Mutations in a nanobody modelled against a bacterial L,D-transpeptidase domain

The starting design was a 124-residue nanobody directed at a bacterial L,D-transpeptidase catalytic domain-containing protein. Binding was never measured; all structures and effects described here are computational predictions. Residues are numbered sequentially along each chain, not by an antibody scheme.

Target: MSYRTPMARASAAGVDAVVVEKKARRLTLFSAGSPVHTYAVALGVHPVGPKIQEGDDRTPEGSYVIDGRNYNSAYHLALHLSYPNATDRARAAALGVDPGGDIMIHGLPNGFGWLGPAHRKHDWTRGCIAVTDSEIDEIGGLVPDGTPVQIKP

Starting nanobody: DVQLVESGGGLVHPGGSLRLSCAASGRTLSDYYVGWFRQAPGKDREFVAAIDWIDGDTYYADSVQGRFTISRDNDKNSVYLQMNSLKPEDTAVYYCAAFPLYDFTPPGGFRVYWGRGTQVTVSS

Structure prediction before any mutation:
Amino acid sequence: MSYRTPMARASAAGVDAVVVEKKARRLTLFSAGSPVHTYAVALGVHPVGPKIQEGDDRTPEGSYVIDGRNYNSAYHLALHLSYPNATDRARAAALGVDPGGDIMIHGLPNGFGWLGPAHRKHDWTRGCIAVTDSEIDEIGGLVPDGTPVQIKP
Amino acid sequence: DVQLVESGGGLVHPGGSLRLSCAASGRTLSDYYVGWFRQAPGKDREFVAAIDWIDGDTYYADSVQGRFTISRDNDKNSVYLQMNSLKPEDTAVYYCAAFPLYDFTPPGGFRVYWGRGTQVTVSS
Repeated sequence: MSYRTPMARASAAGVDAVVVEKKARRLTLFSAGSPVHTYAVALGVHPVGPKIQEGDDRTPEGSYVIDGRNYNSAYHLALHLSYPNATDRARAAALGVDPGGDIMIHGLPNGFGWLGPAHRKHDWTRGCIAVTDSEIDEIGGLVPDGTPVQIKP
Repeated sequence: DVQLVESGGGLVHPGGSLRLSCAASGRTLSDYYVGWFRQAPGKDREFVAAIDWIDGDTYYADSVQGRFTISRDNDKNSVYLQMNSLKPEDTAVYYCAAFPLYDFTPPGGFRVYWGRGTQVTVSS
């Protein structure tokens, strides 16, 4: 098979998985098991351990999908994750807490895109996964709704 | 709350220099980016330069890179903008701003503190 087209196919329709490695602060786009793009990320202010409840400032761990997107986000562009999943909901119910919601992969606060890569000097979100404005534009163009997302410790 | 007072604006010829100052009071700037935005008549306010108070790293808009230098004085709780090689397109009201390093929801949510502005006019 000619490799003249693999990058074009990967960018056009080939991304089929997203993996976030929290300890590494790394988000990787995959096509057929091969990494095709890697981004450094910022996480929730309390980055160790999975999100358990609303307000805990933790980033989820587990299996999710991109289930929507907001082109008019206060954070430039946001891809919505299917947090809480069944495991998250069961755990929250057992603890009697609200698991929260609205966990996104998103850009920078509107008007503050100039921060660029410097934003990730700190984990600064309430649990979302942040990249630069140019990075979320690229991710949003490559990653369709329905794409599975794995968020690992 | 943070109170910001700018000074140092004025009228200069193209190619000239000005130094803006911004003195902060109320509380320390230790949890903030502090910097400068500008607004020309009929245009949106735009980013000029900022400094991360914790590590001293600086950031500049492309249009001012190499001509403007932002600096801080921790003891005076102050930020400065040295503007060299000024051009007519630099004419604007310059605002000092302090904005948080971290995203907080209400009542302490993402809040930008603005100064009242100082006019810079670059005219032949």

The nanobody sat across a short helical stretch of the target and its neighbouring loops. Nanobody Y33 (CDR1), F37 and F47 (framework), A50 and Y59 (CDR2), and F99, F110 and V112 (CDR3) covered a hydrophobic patch formed by target P109, F112, W114, L115 and A118. In CDR2, D52, D55 and D57 formed salt bridges with target K121, while CDR3 residues Y102 and D103 reached target H122 and W124. Each candidate was made from the current lead, initially this design, and compared with it.

1. Y33L replaced the CDR1 tyrosine that lay against target W114 and L115. Following this mutation, predicted binding was reduced. The candidate could not be placed on the target with confidence, so its contacts are unknown. A shorter, branched side chain may not cover this patch as an aromatic ring does.

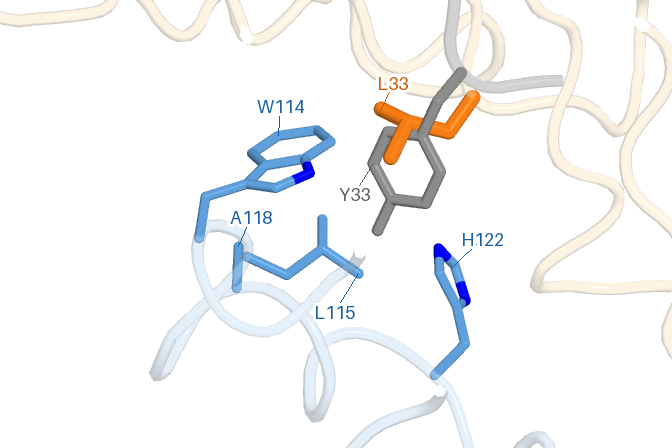
Y33L near target W114, L115, A118 and H122, with the old side chain in gray, the new one in orange and target residues in blue. Throughout, dashed lines are the polar contacts of just the one model drawn; a bond that most other predictions lack is treated as absent in the text.

2. D52V exchanged a CDR2 aspartate, salt-bridged to target K121, for a small hydrophobic residue. It was likely a major setback in the model, which gave no reliable binding arrangement. Valine cannot pair with lysine, and the neighbouring aspartates apparently could not compensate.

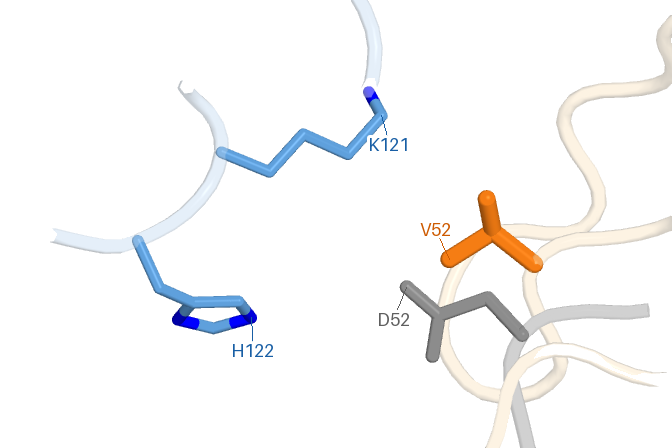
D52V with target K121 and H122.

3. P100S, F104L and T105G were introduced together in CDR3. F104 had only grazed target R126, and the other two residues made no consistent contact. This variant was predicted to bind much more strongly and became the current lead. L104 lay against target W124 and R126, G105 lightly met R126, and nanobody L101 gained target H119, while S100 remained out of steady contact. Smaller side chains may have let the loop settle closer, although no single mutation can be credited.

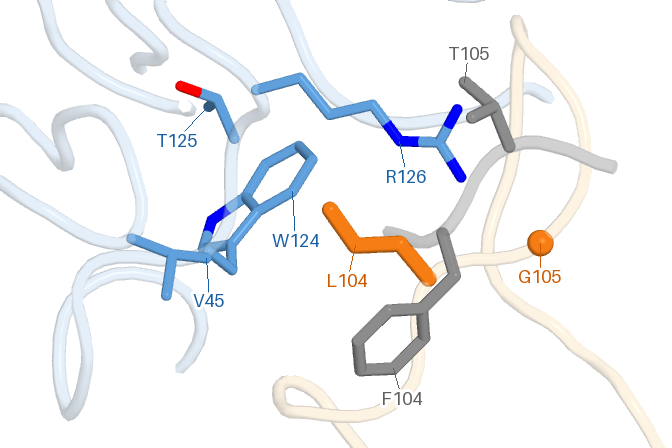
F104L and T105G with target V45, W124, T125 and R126.

4. F99M altered the CDR3 phenylalanine that rested on target F112, W114 and L115. Following the mutation, modelled binding was weakened. Methionine reached the same residues, but nanobody F37 lost contact with target F112. A flexible chain probably supported this aromatic cluster less well than a rigid phenyl ring.

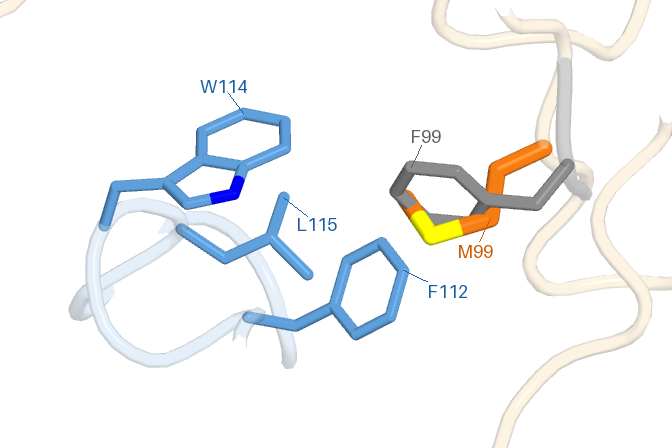
F99M with target F112, W114 and L115.

5. F110W enlarged the CDR3 ring that contacted target P109, F112, L115 and W124. The prediction marked it as a likely improvement, and it was carried into the current lead. Tryptophan kept the same partners, so any benefit presumably came from its broader ring covering this hydrophobic surface more fully.

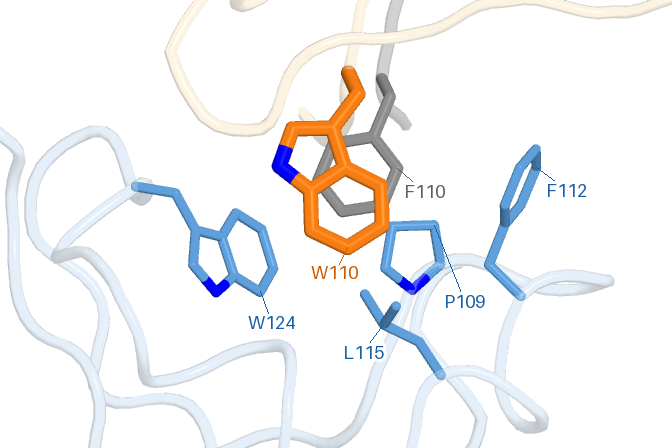
F110W with target P109, F112, L115 and W124.

6. Y102P replaced a CDR3 tyrosine that both leaned on and hydrogen-bonded to target H122. The variant was expected to bind less strongly. Proline met target W124 instead. Nanobody L101 gained target L115, L104 left target W124 and R126 for F112, and nanobody G109 lost its backbone hydrogen bond to target Y75. Removing the ring from H122, together with proline's backbone constraint, probably rearranged the loop.

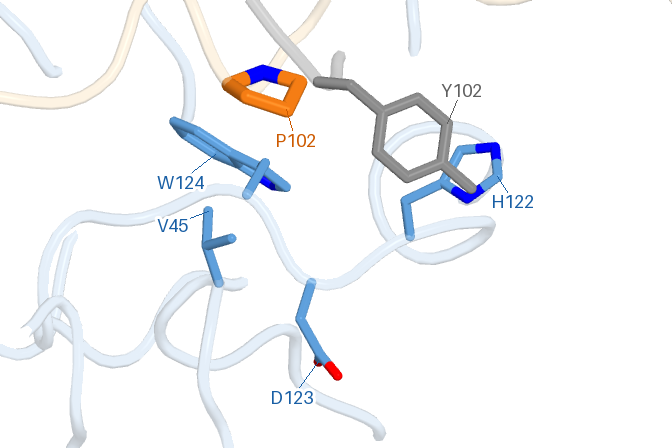
Y102P with target V45, H122, D123 and W124.

7. F99W put a larger ring at the CDR3 position that touched target F112 and W114 in the current lead. Following this mutation, computed binding was reduced. The partners were unchanged, so the contacts did not explain the loss. Taken with F99M, the result suggested a site fitted to the size and shape of phenylalanine.

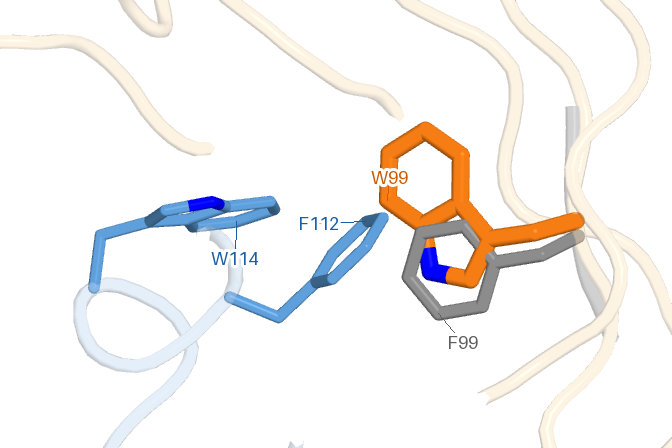
F99W with target F112 and W114.

8. G108R added a long, positive side chain to a CDR3 glycine whose backbone hydrogen-bonded to target Y75. It was likely a wash for predicted binding, and the current lead was retained. The arginine sat near the like charge of target R126, and the nanobody shifted. Its Y102 lost target H122 and its L104 lost W124 and R126. In exchange, nanobody I54 reached H122, Y59 hydrogen-bonded to K121 and L101 met target P109, gains that may have offset the losses.

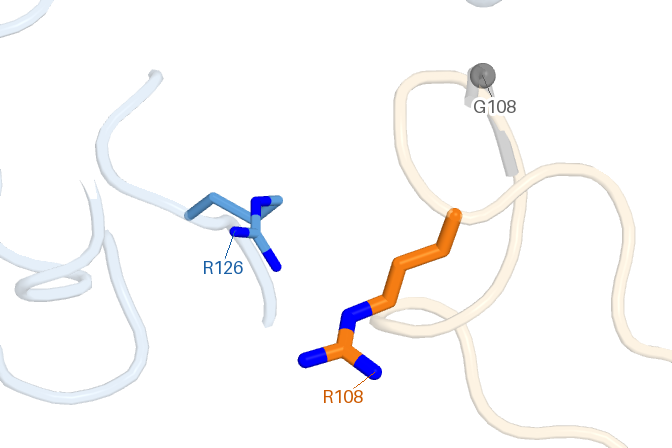
G108R with target R126, the old binder laid onto the new pose.

9. G105Y replaced the CDR3 glycine whose backbone now hydrogen-bonded to target R126. The variant probably bound less strongly, according to the model. Tyrosine touched target Y75, H106, W124, T125 and R126 and hydrogen-bonded to H106. However, the nanobody moved, and despite gains at its Y59 and L101, Y102 lost target H122 and L104 lost W124 and R126. The new side chain seemed to make its contacts at the expense of a better-seated loop.

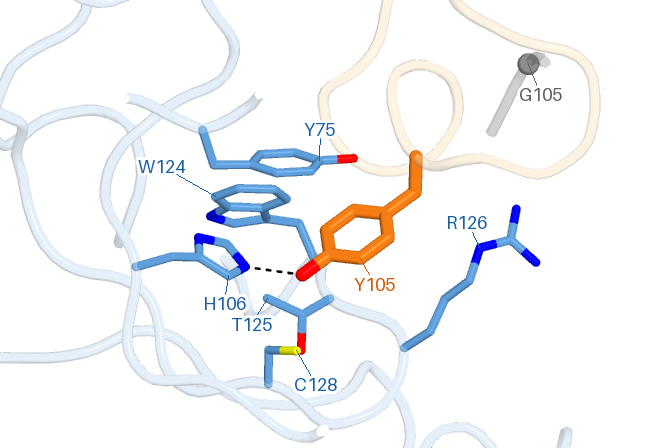
G105Y with target Y75, H106, W124, T125, R126 and C128, the old binder laid onto the new pose.

10. F99Y, L101M and G105D were combined in CDR3, where F99 had contacted target F112 and W114, L101 target H119, and the G105 backbone target R126. Following these mutations, predicted binding was sharply reduced. Y99 kept its partners, M101 added target W124, and nanobody Y59 hydrogen-bonded to target K121. D105 made no lasting contact, even with the positive R126. The lost backbone bond or a hydroxyl in the hydrophobic cluster may have been costly, but the effects could not be separated.

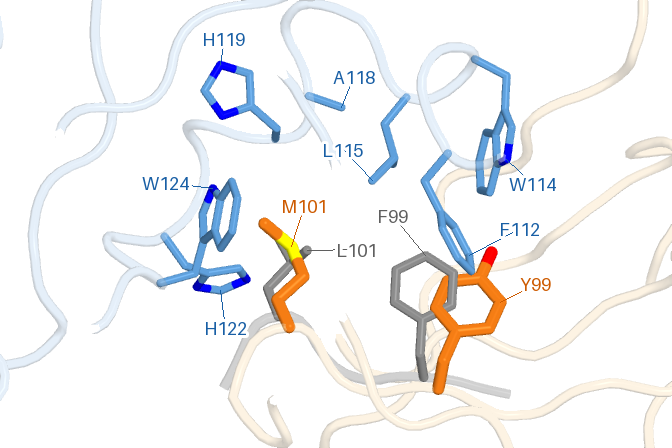
L101M and F99Y with target F112, W114, L115, H119 and W124 among the residues drawn.

11. G108F placed an aromatic ring on the CDR3 glycine bonded through its backbone to target Y75. It was likely a setback in the prediction. Phenylalanine lay against target R126, the Y75 bond disappeared, and the nanobody shifted, again losing the contacts of Y102 and L104 while making new ones through I54, Y59 and L101. Bulk here apparently displaced the loop, but the contacts did not clearly explain why phenylalanine fared worse than arginine.

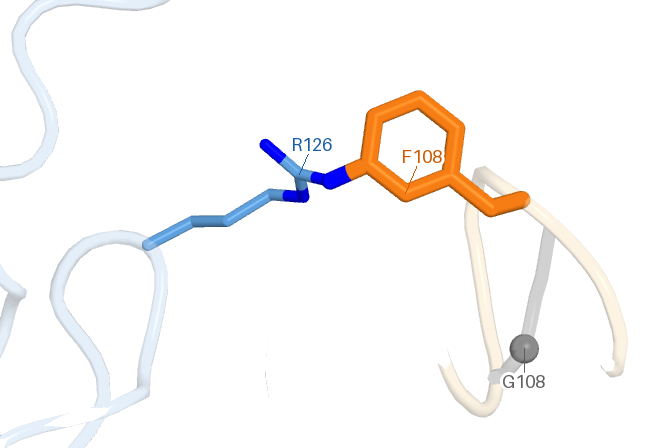
G108F with target R126, the old binder laid onto the new pose.

12. Y33F removed the hydroxyl from the CDR1 tyrosine, which now rested on target L115. The variant was predicted to bind more strongly and became the current lead. The L115 contact persisted. Read alongside Y33L, this suggested that the ring was useful, whereas the polar hydroxyl was unhelpful beside a hydrophobic surface.

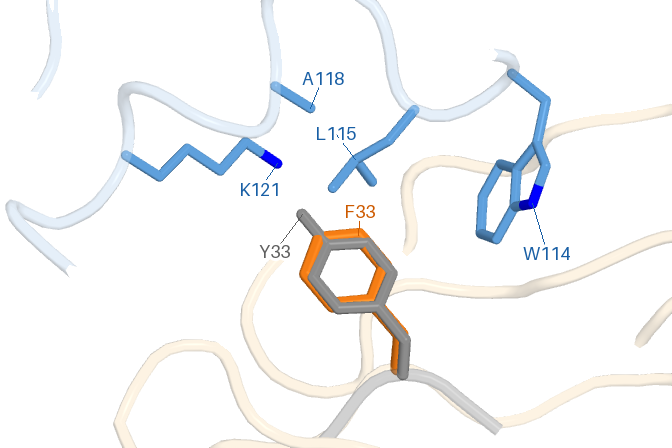
Y33F with target W114, L115, A118 and K121.

13. Y59W, F99W and L101Y enlarged three side chains. Y59 in CDR2 had touched target W114 and A118, while in CDR3 F99 had touched F112 and W114, and L101 had touched H119 and H122. Following the mutations, modelled binding was greatly reduced. W59 added target L115, W99 kept its partners, and Y101 traded H119 for W124. F99W had been unfavorable alone, and further bulk may have crowded the interface.

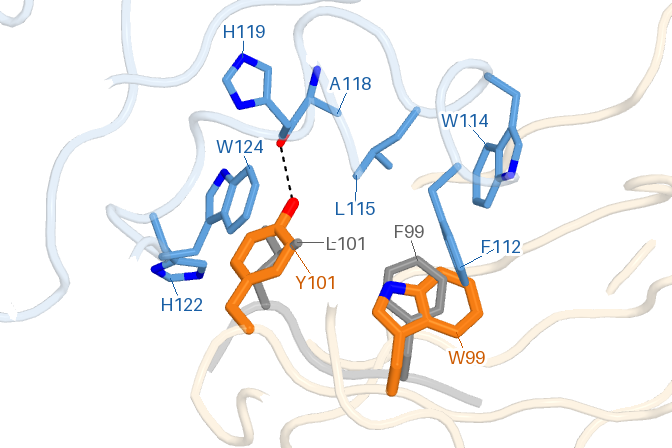
L101Y and F99W with target F112, W114, H119, H122 and W124 among the residues drawn.

14. Y32D (CDR1) and I54S (CDR2) changed residues without stable target contacts, and the accompanying W110F reverted the CDR3 residue lying on target P109, F112, L115 and W124. The combination was likely a wash for computed binding and was not carried forward. D32 and S54 made no regular contact, and F110 kept the same partners. Nanobody F33 gained target W114 and F99 gained L115, while nanobody G109 lost its bond to target Y75. The other mutations may have masked a cost of the reversion, or tryptophan may have mattered less in this background.

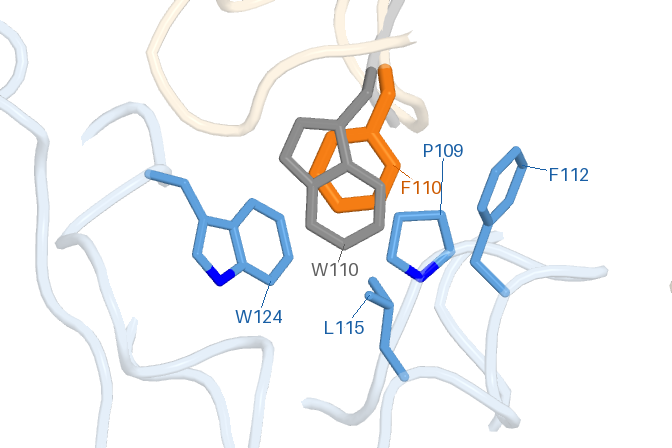
W110F with target P109, F112, L115 and W124.

15. F33E, Y59W and F99K were made together. F33 had rested on target L115, Y59 on W114 and A118, and F99 on F112 and W114. The variant was expected to bind far less strongly. The nanobody shifted, with E33 against target L115 and A118, K99 against W114 and L115, and W59 along L115 to A118 and hydrogen-bonded to the W114 backbone. Despite gains elsewhere, nanobody F37 and A50 lost their contacts, and D57 lost its salt bridge. Burying charges on the hydrophobic patch was a plausible cause, although no mutation was isolated.

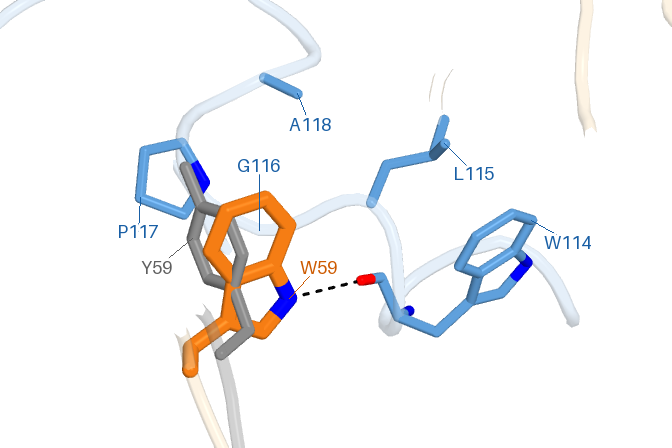
Y59W with target W114, L115, G116, P117 and A118, the old binder laid onto the new pose.

16. D57S removed a CDR2 carboxylate that was salt-bridged to target K121. Following the mutation, predicted binding was essentially unaltered, and the current lead stood. Serine had no consistent partner, and nanobody W110 gained target H119. Nanobody D52 and D55 probably sufficed to pair with the lysine.

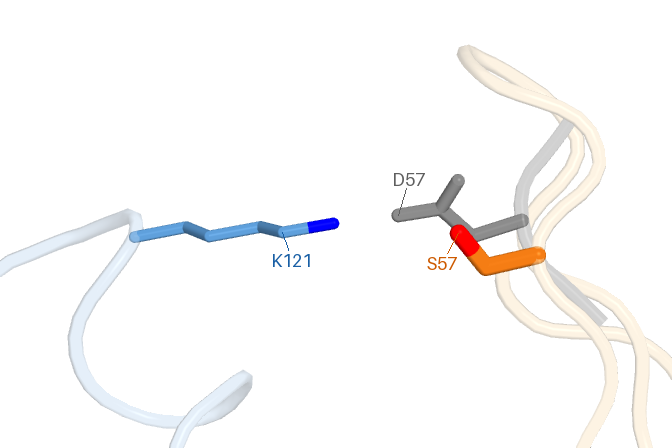
D57S with target K121.

17. Y102R substituted arginine for the CDR3 tyrosine lying against target H122. It was likely a major setback for modelled binding. Arginine only brushed H122, and nanobody L104 lost target R126, although nanobody F33 and F99 gained target W114 and L115, respectively. As with Y102P, losing the ring on H122 appeared to loosen the adjoining loop.

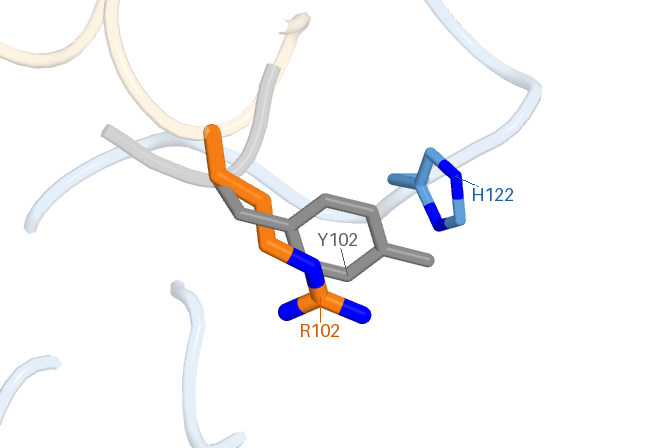
Y102R with target H122.

18. A50Y enlarged the small CDR2 residue that faced target W114. The variant was predicted to bind much less strongly. Tyrosine still touched W114, and nanobody F33 and F99 gained target A118 and L115, respectively. However, nanobody F37 lost target F112, and nanobody G109 lost its bond to target Y75. The ring was probably too large for the space beside W114.

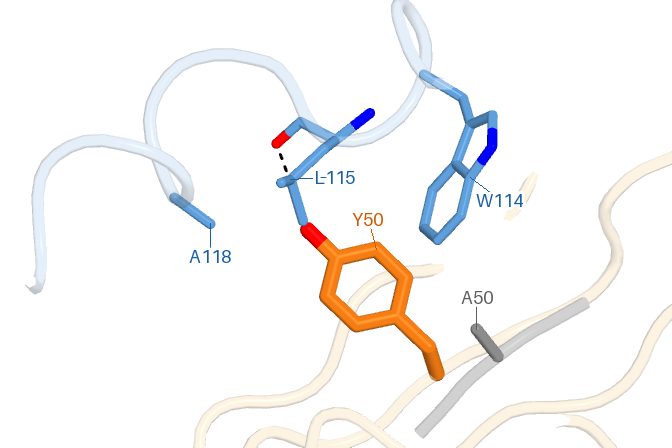
A50Y with target W114, L115 and A118.

The best design overall was candidate 12, carrying Y33F, P100S, F104L, T105G and F110W. Its interface was modelled with confidence, and it was predicted to bind far better than the starting design.

Final nanobody: DVQLVESGGGLVHPGGSLRLSCAASGRTLSDYFVGWFRQAPGKDREFVAAIDWIDGDTYYADSVQGRFTISRDNDKNSVYLQMNSLKPEDTAVYYCAAFSLYDLGPPGGWRVYWGRGTQVTVSS

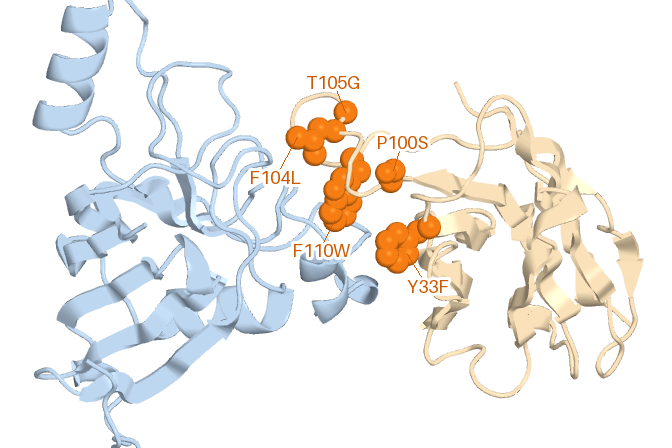
The whole final complex, with the target in pale blue, the binder in pale orange and side chains that differ from the start as orange spheres.

Overall, the predictions favored a closely fitted, uncharged surface over target P109, F112, W114 and L115. On the nanobody this meant phenylalanine at 33 and 99, a small residue at 50 and an aromatic ring at 110, preferably tryptophan, supported by F37, F47, Y59 and V112. At target K121 they favored keeping nanobody D52, whereas D57 was dispensable and D55 was untested. Along CDR3 they favored tyrosine at 102 against target H122 and leucines at 101 and 104, beside target H119, W124 and R126, although neither leucine was tested alone. Glycines at 105, 108 and 109 supplied backbone hydrogen bonds to target R126 and Y75. The predictions argued against extra bulk at 50, 99 or 105, an aromatic ring at 108, loss of the ring at 33 or 102 and, less directly, charges facing the hydrophobic patch. New contacts brought no predicted benefit when they displaced nanobody Y102 and L104.